User: A methionine, with two more close by in the same helical stretch, marks this site on the delta subunit of a bacterial 2-oxoglutarate ferredoxin oxidoreductase. The binder is an antibody Fv.

Target: MAKMTVLFERCKGCGLCTTACPKHIVAISKEKRNKKGYFTAACTDDAACIGCAMCAMMCPDCAITVEK

Starting design: VH: EVQLVESGGVLVKPGGSLKLSCAASGFTFSSYFMSWVRQTPEKRLEWVATITDDGDHTYYTDDVKGRFTVSRDNARNNLFLQMSHLRSEDTGIYYCSRIVRYFIFDFWGRGTTLTVSS VL: DIQMTQSPTSLSVSVGETVTITCRISENIYKVLAWYQQKEGKSPQLLVYAADRLQDGVPSRFSGSGSGTQYSLKINSLQSEDFGNYYCQHFRYGYFTFGGGTKVEIK

Predicted starting complex, target first:
Amino acid sequence: MAKMTVLFERCKGCGLCTTACPKHIVAISKEKRNKKGYFTAACTDDAACIGCAMCAMMCPDCAITVEK
Amino acid sequence: EVQLVESGGVLVKPGGSLKLSCAASGFTFSSYFMSWVRQTPEKRLEWVATITDDGDHTYYTDDVKGRFTVSRDNARNNLFLQMSHLRSEDTGIYYCSRIVRYFIFDFWGRGTTLTVSS
Amino acid sequence: DIQMTQSPTSLSVSVGETVTITCRISENIYKVLAWYQQKEGKSPQLLVYAADRLQDGVPSRFSGSGSGTQYSLKINSLQSEDFGNYYCQHFRYGYFTFGGGTKVEIK
């Protein structure tokens, strides 16, 4: 099963990955902030992830891993 | 040293078919997304197709969908573009290009020229 | 659909002049923009990525700037080897878009 995962403390919440995802399932979560005070990216629909890794390729902080 | 060498471009009649090839060397080919980008006689650049590093996902510009198929052979370091139902508007120089982070083309081959004419 | 407008379409300039090429986009693209140079008879080469980061080996007389919907490539003190075509490029949702190009030629 394909899955993208955000490294919570590494993400700075820039939102670039949300524009990369061809399934439109990546958004900035407003649930909690990391240690540096950022709201971070998260997948909004795990079942819709296709494992293409476009979100990870767009991330300037190397904060996203993708399992295929 | 990174090298991308395209081949297979020729003169083809409208409605014809053709397969382009790109031989890659000097890098770990299977670790990179790859694209075909073409240049029209008017010098416009047009993205054609992209394939993911493992070959599982392909993306096409709208006007080639259903006519073109991008594929790769990671064991032999080759990228391919199978084209059918060719039109005069498909005429141009076809570049093989390597995609890196931020979805940019950091390396381009020399191109192969396709002419679609009666 | 994202619209990209590159201007000017052509420039006639002398060596030593400063050149600015502009790319305007119909939506905020958050600096996901690259610039390419193509010299006559050659393939394109990457100059700038992420709007303002210079690719390794590109002379410092080139610079990129901009944010939101407007971006620029600047060539300070243009050299004879800088003549050619310049293109901006954006990526979004799996699709690449190129600007229409700017031809920079000797006056």

How do they meet?

Reply: The structures and outcomes here come from a computer model and, however plausible, have not been checked by experiment. Numbering runs sequentially along each chain, not by an antibody scheme.

The target's M54, M57 and M58 meet heavy-chain F33 and F103 and light-chain V32 and F91. Around them, light-chain Y93 hydrogen-bonds to target T19, while heavy-chain D53 and D54 form salt bridges with target K68. Each candidate is compared with the parent, the best design so far.

User: What do heavy-chain F33V and D54Y do together with light-chain V32R?

Reply: They are predicted to destabilize the complex severely, leaving no reliable pose. In the parent, F33 covers target M54 and M57, D54 pairs with K68, and V32 lies against M58. Shrinking a ring, removing an acid and putting charge beside methionine could each contribute.

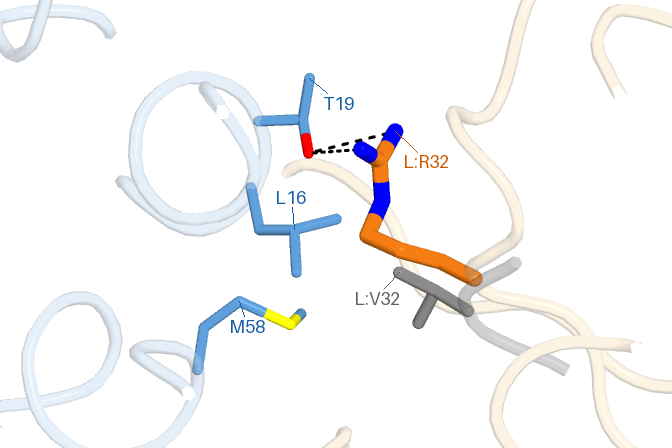
Light-chain V32R near target L16, T19 and M58, with the old side chain gray, the new one orange and the target blue. In every panel, a dashed line is a polar contact in that particular model; the discussion ignores those that don't recur across predictions.

User: And heavy-chain I99K and F103V with light-chain F91Y?

Reply: This candidate is predicted to be strongly deleterious and cannot be placed with confidence. I99 only grazes target M57, but F103 spans M54, M57 and M58, and F91 contacts A20, M54 and M58. Lost bulk or added polarity may spoil this greasy patch.

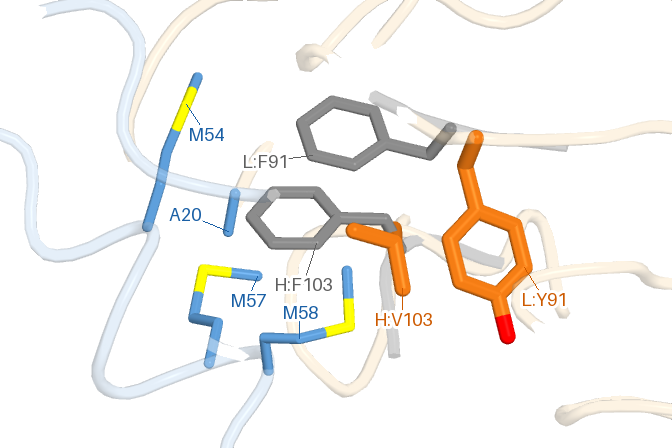
Light-chain F91Y and heavy-chain F103V, overlaid on the parent's pose, with target A20, M54, M57 and M58.

User: What about light-chain F91G alone?

Reply: A large destabilization is predicted. Glycine makes no lasting contact where the CDR-L3 ring met target A20, M54 and M58. Light-chain Y93 also loses T19, and heavy-chain Y59 loses P22. New contacts elsewhere do not compensate, suggesting that the ring helps seat the whole interface.

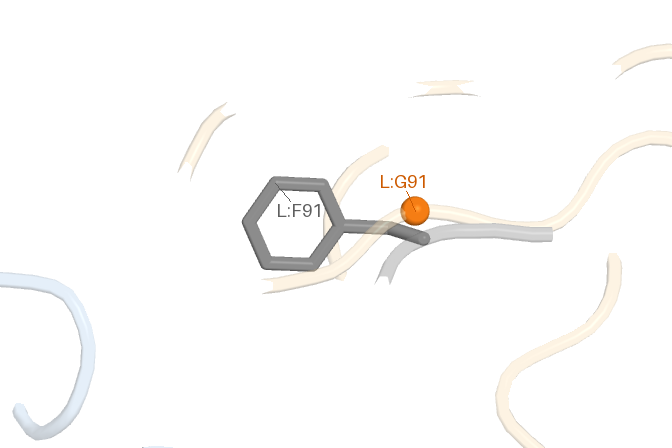
Light-chain F91G, with the parent overlaid on the new pose and no target residue near enough to draw.

User: How do light-chain Y30L, R92D and G94R fare?

Reply: Their combined effect is predicted to be neutral, so the parent stays. Position 30 trades target T19 for G15 and L16, while 92 and 94 remain marginal. Heavy-chain Y102 gains target L16 and light-chain Y93 bonds to T18, but heavy-chain F33 loses M54. These shifts may cancel.

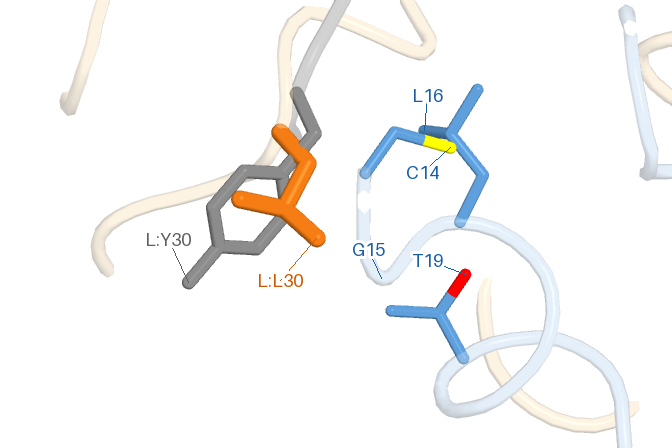
Light-chain Y30L beside target G15, L16 and T19.

User: What happens with light-chain Y93R?

Reply: It is predicted to be neutral and is not kept. The backbone bond to target T19 and packing on H24 survive. Arginine gives up packing on T19 but hydrogen-bonds to H24 and the backbone of T18 and C21, apparently an even trade.

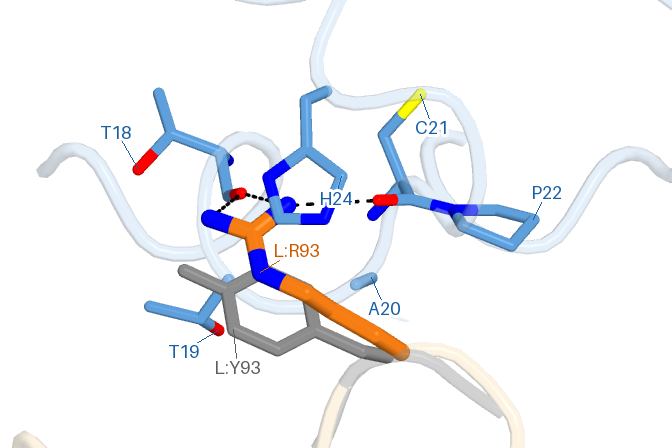
Light-chain Y93R among target T18, T19, C21 and H24.

User: Take heavy-chain V100F, Y102N and F103Y, all in CDR-H3.

Reply: The prediction is deleterious. Position 100 loses its faint touch on target M57, and asparagine at 102 loses tyrosine's backbone bond to M57 and packing on P60. Y103 retains only M58, and heavy-chain R101 lets go of target C59. The loop seems to sit less snugly, though no one replacement can be blamed.

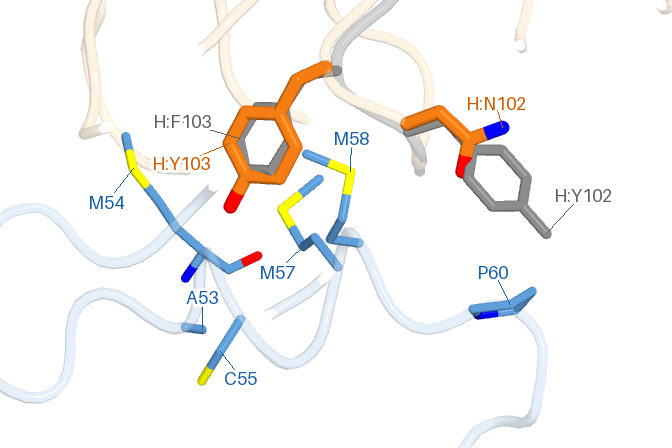
Heavy-chain F103Y and Y102N with target M54, M57, M58 and P60.

User: What of heavy-chain Y59W and R101S with light-chain F91L?

Reply: These are predicted to be highly deleterious, and no dependable pose emerges. The parent's Y59 rests on target P22 and M54, R101 bonds to the C59 backbone, and F91 sits on the methionine patch. Crowding, lost reach and a missing ring are all possible causes.

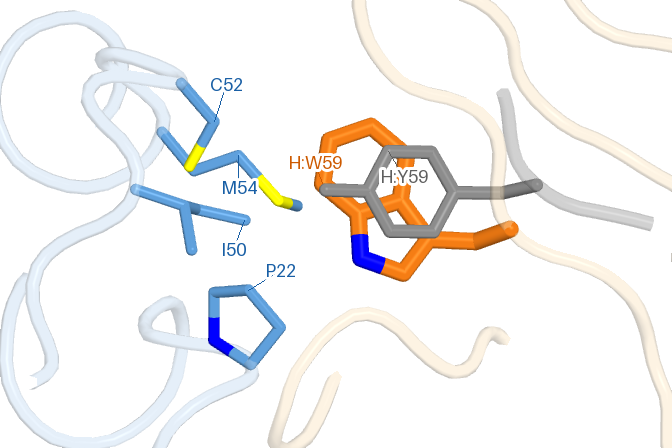
Heavy-chain Y59W near target P22, I50, C52 and M54.

User: And heavy-chain F103L with light-chain F91R and Y93D?

Reply: The model predicts a destabilized complex. L103 preserves phenylalanine's contacts, but R91 abandons target M54 and M58, packing and bonding only at A20. D93 keeps the backbone bond to T19 without packing on it. Reduced hydrophobic cover is a plausible cause.

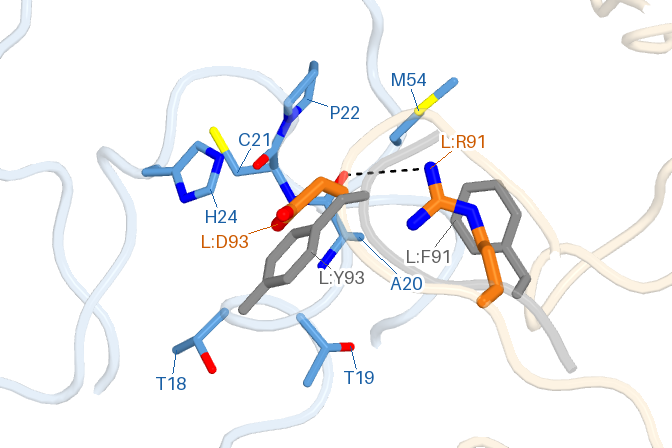
Light-chain Y93D and F91R with target T19, A20, H24 and M54.

User: How about heavy-chain D53Y, Y59L and F103M?

Reply: This set is predicted to be neutral, leaving the parent in place. Y53 forfeits the salt bridge to target K68, and L59 keeps M54 but loses P22. M103 still spans M54, M57 and M58, so a flexible hydrophobic side chain appears workable there.

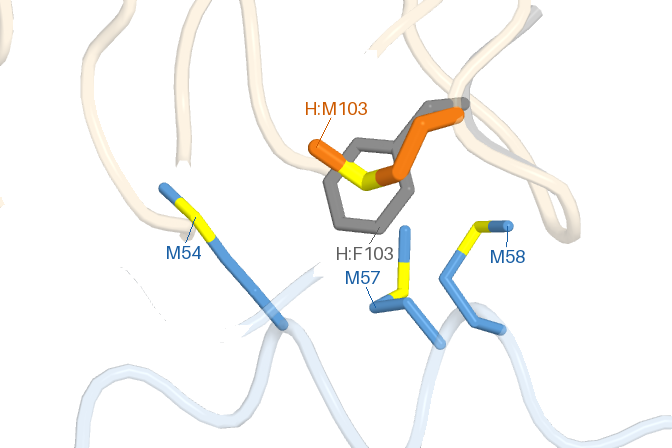
Heavy-chain F103M against target M54, M57 and M58.

User: What does light-chain Y30H do?

Reply: It is predicted to be beneficial, and this candidate becomes the parent. The CDR-L1 tyrosine packs on target T19, whereas the smaller histidine merely brushes L16. The contacts do not explain the gain.

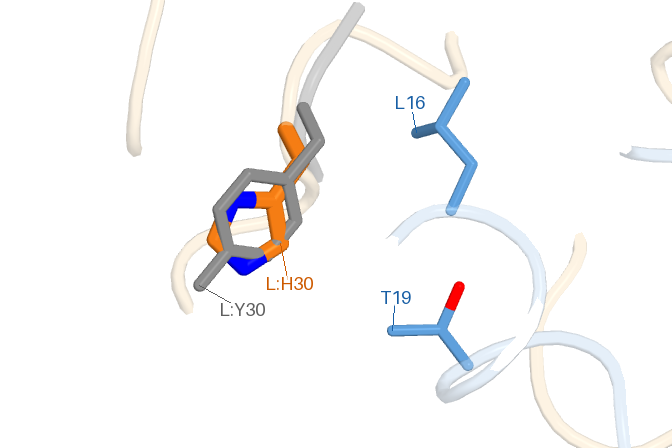
Light-chain Y30H near target L16 and T19.

User: And light-chain G94L?

Reply: Leucine there is predicted to be deleterious. Glycine hardly reaches target A20 and M54, while leucine packs against both and P22. Extra contact need not help: a bulky branched side chain may crowd this part of CDR-L3.

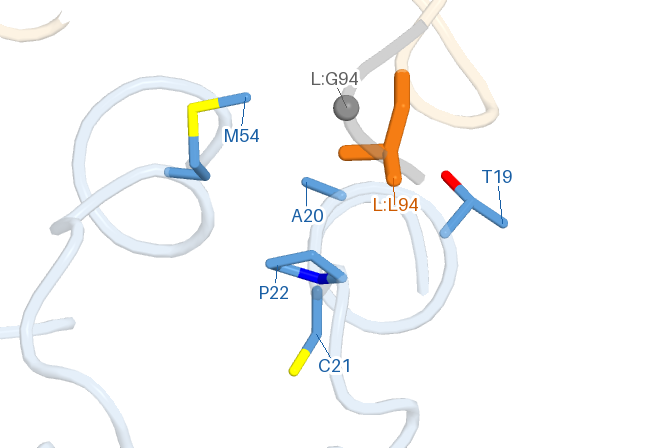
Light-chain G94L beside target A20, P22 and M54.

User: What about heavy-chain F103M with light-chain F91V and G94M?

Reply: Together they are predicted to destabilize the complex greatly, and the pose becomes uncertain. Both rings on target M58 are gone, and position 94 grows beside A20 and M54. F103M appeared in a neutral candidate, so suspicion leans toward the light-chain replacements.

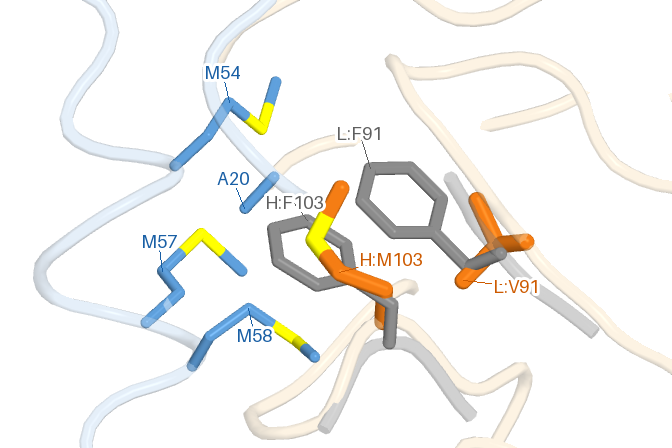
Heavy-chain F103M and light-chain F91V with target A20, M54, M57 and M58.

User: How do heavy-chain T52I and light-chain R92K and G94A turn out?

Reply: They are predicted to stabilize the complex, and all pass into the new parent. Glancing contacts become real packing: I52 on target C52, K92 on T19 and A94 on M54. Heavy-chain H57 loses its backbone bond to target I50 and its contact with C52. Modest nonpolar surfaces seem to fill gaps, but the credit cannot be divided.

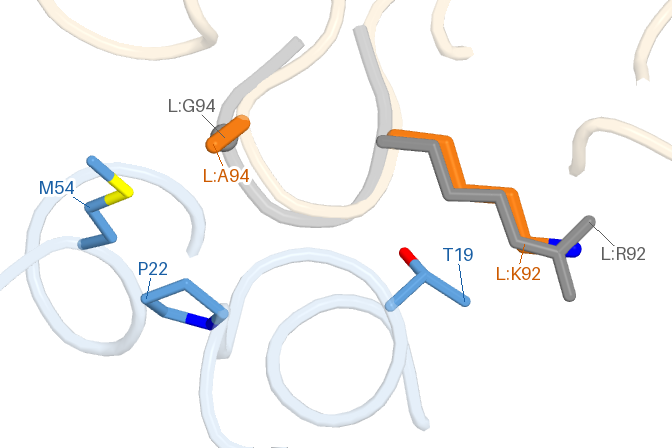
Light-chain G94A and R92K with target T19, P22 and M54.

User: And heavy-chain D54R and F103Q with light-chain Y93S?

Reply: The predicted effect is strongly deleterious. R54 bonds to the backbone of target I50 and G51, but replaces the K68 salt bridge with a like charge. Polar Q103 loses target M54, and heavy-chain Y102 loses M58. S93 still bonds to T19 but no longer packs on it or H24. Repulsion and thinner packing probably both contribute.

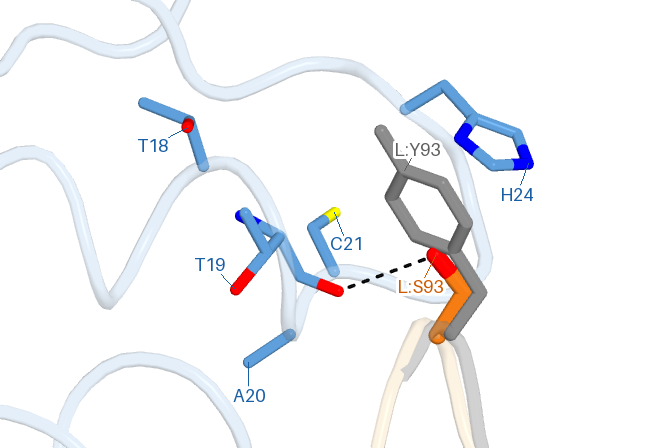
Light-chain Y93S near target T18, T19 and H24.

User: What does light-chain K92D do alone?

Reply: It is predicted to be deleterious. Lysine packs on target T19, which the short aspartate scarcely reaches, and new contacts between light-chain Y93 and target T18 do not make up for it. Lost packing would also explain why aspartate was tolerated in the earlier combination, where it replaced an arginine making little contact.

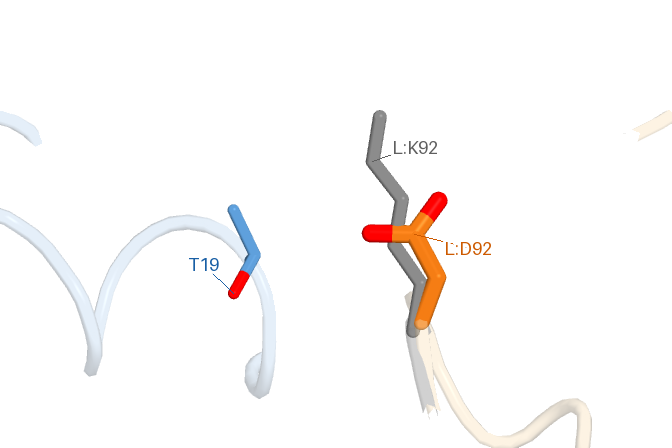
Light-chain K92D beside target T19.

User: And light-chain Y93M?

Reply: Methionine is predicted to destabilize the complex. It keeps the backbone bond to target T19 and the packing on T19 and H24, so the contacts offer no explanation. Tyrosine and arginine both have flat, polar ends, which may suit this spot better.

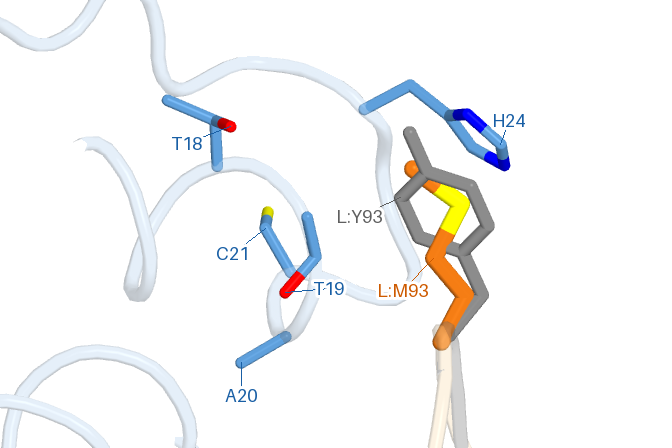
Light-chain Y93M with target T19, C21 and H24.

User: What about heavy-chain I52Y?

Reply: This replacement is predicted to be severely deleterious, with no trustworthy pose. Isoleucine fits against target C52, and the space by this CDR-H2 position probably accepts threonine or isoleucine but not a large ring.

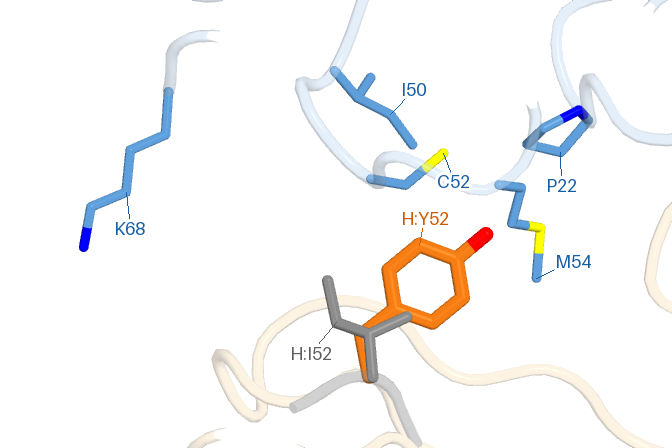
Heavy-chain I52Y near target I50, C52 and M54.

User: And heavy-chain R101K?

Reply: The prediction is neutral, and arginine stays. Lysine makes the same hydrogen bond to the backbone of target C59, suggesting that either long, positive donor serves.

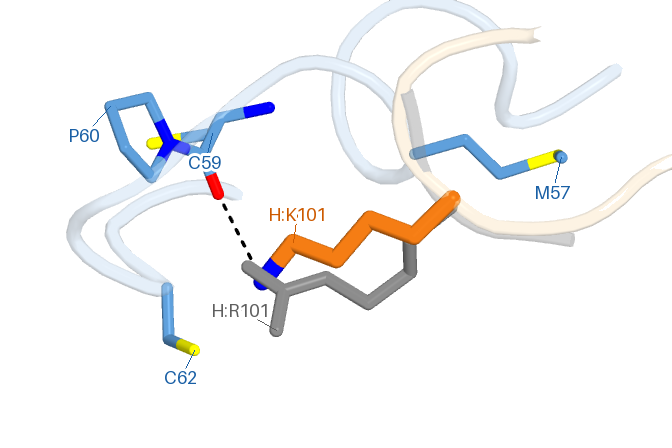
Heavy-chain R101K with target M57, C59, P60 and C62.

User: Which design comes out best?

Reply: The one carrying heavy-chain T52I and light-chain Y30H, R92K and G94A. It is predicted to be far better than the start, with a confidently modelled interface.

Final design: VH: EVQLVESGGVLVKPGGSLKLSCAASGFTFSSYFMSWVRQTPEKRLEWVATIIDDGDHTYYTDDVKGRFTVSRDNARNNLFLQMSHLRSEDTGIYYCSRIVRYFIFDFWGRGTTLTVSS VL: DIQMTQSPTSLSVSVGETVTITCRISENIHKVLAWYQQKEGKSPQLLVYAADRLQDGVPSRFSGSGSGTQYSLKINSLQSEDFGNYYCQHFKYAYFTFGGGTKVEIK

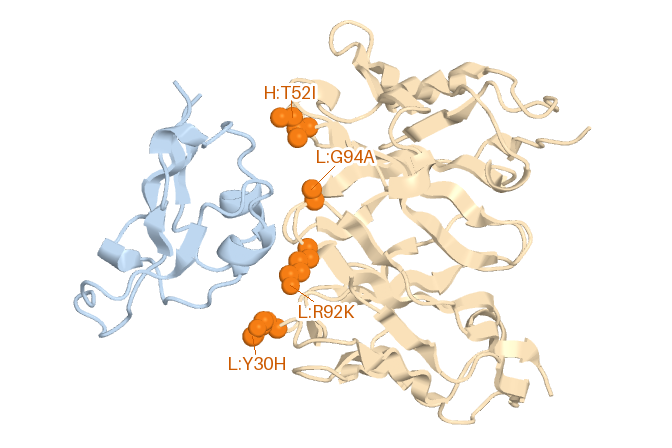
The final complex, with the target pale blue, the binder pale orange and the replaced side chains as orange spheres.

User: So what does this target want from a binder?

Reply: The predictions favor hydrophobic cover over target M54, M57 and M58, supplied by heavy-chain F33 and F103 and light-chain F91. Every candidate replacing F91 fares worse, though only glycine appears alone. Heavy-chain 103 seems to accept methionine.

Around that core, they favor close fits: isoleucine at heavy-chain 52 against target C52, alanine at light-chain 94 against M54, and lysine at light-chain 92 against T19. Light-chain 30 prefers histidine to tyrosine, and light-chain 93 takes tyrosine or arginine. The best design also keeps heavy-chain D54 opposite target K68, a long donor at heavy-chain 101 for C59, and the backbone bond from heavy-chain Y102 to M57.

The predictions argue against small or polar side chains over the methionines, a large ring at heavy-chain 52, leucine at light-chain 94, aspartate in place of light-chain K92 and, less certainly, positive charge facing target K68.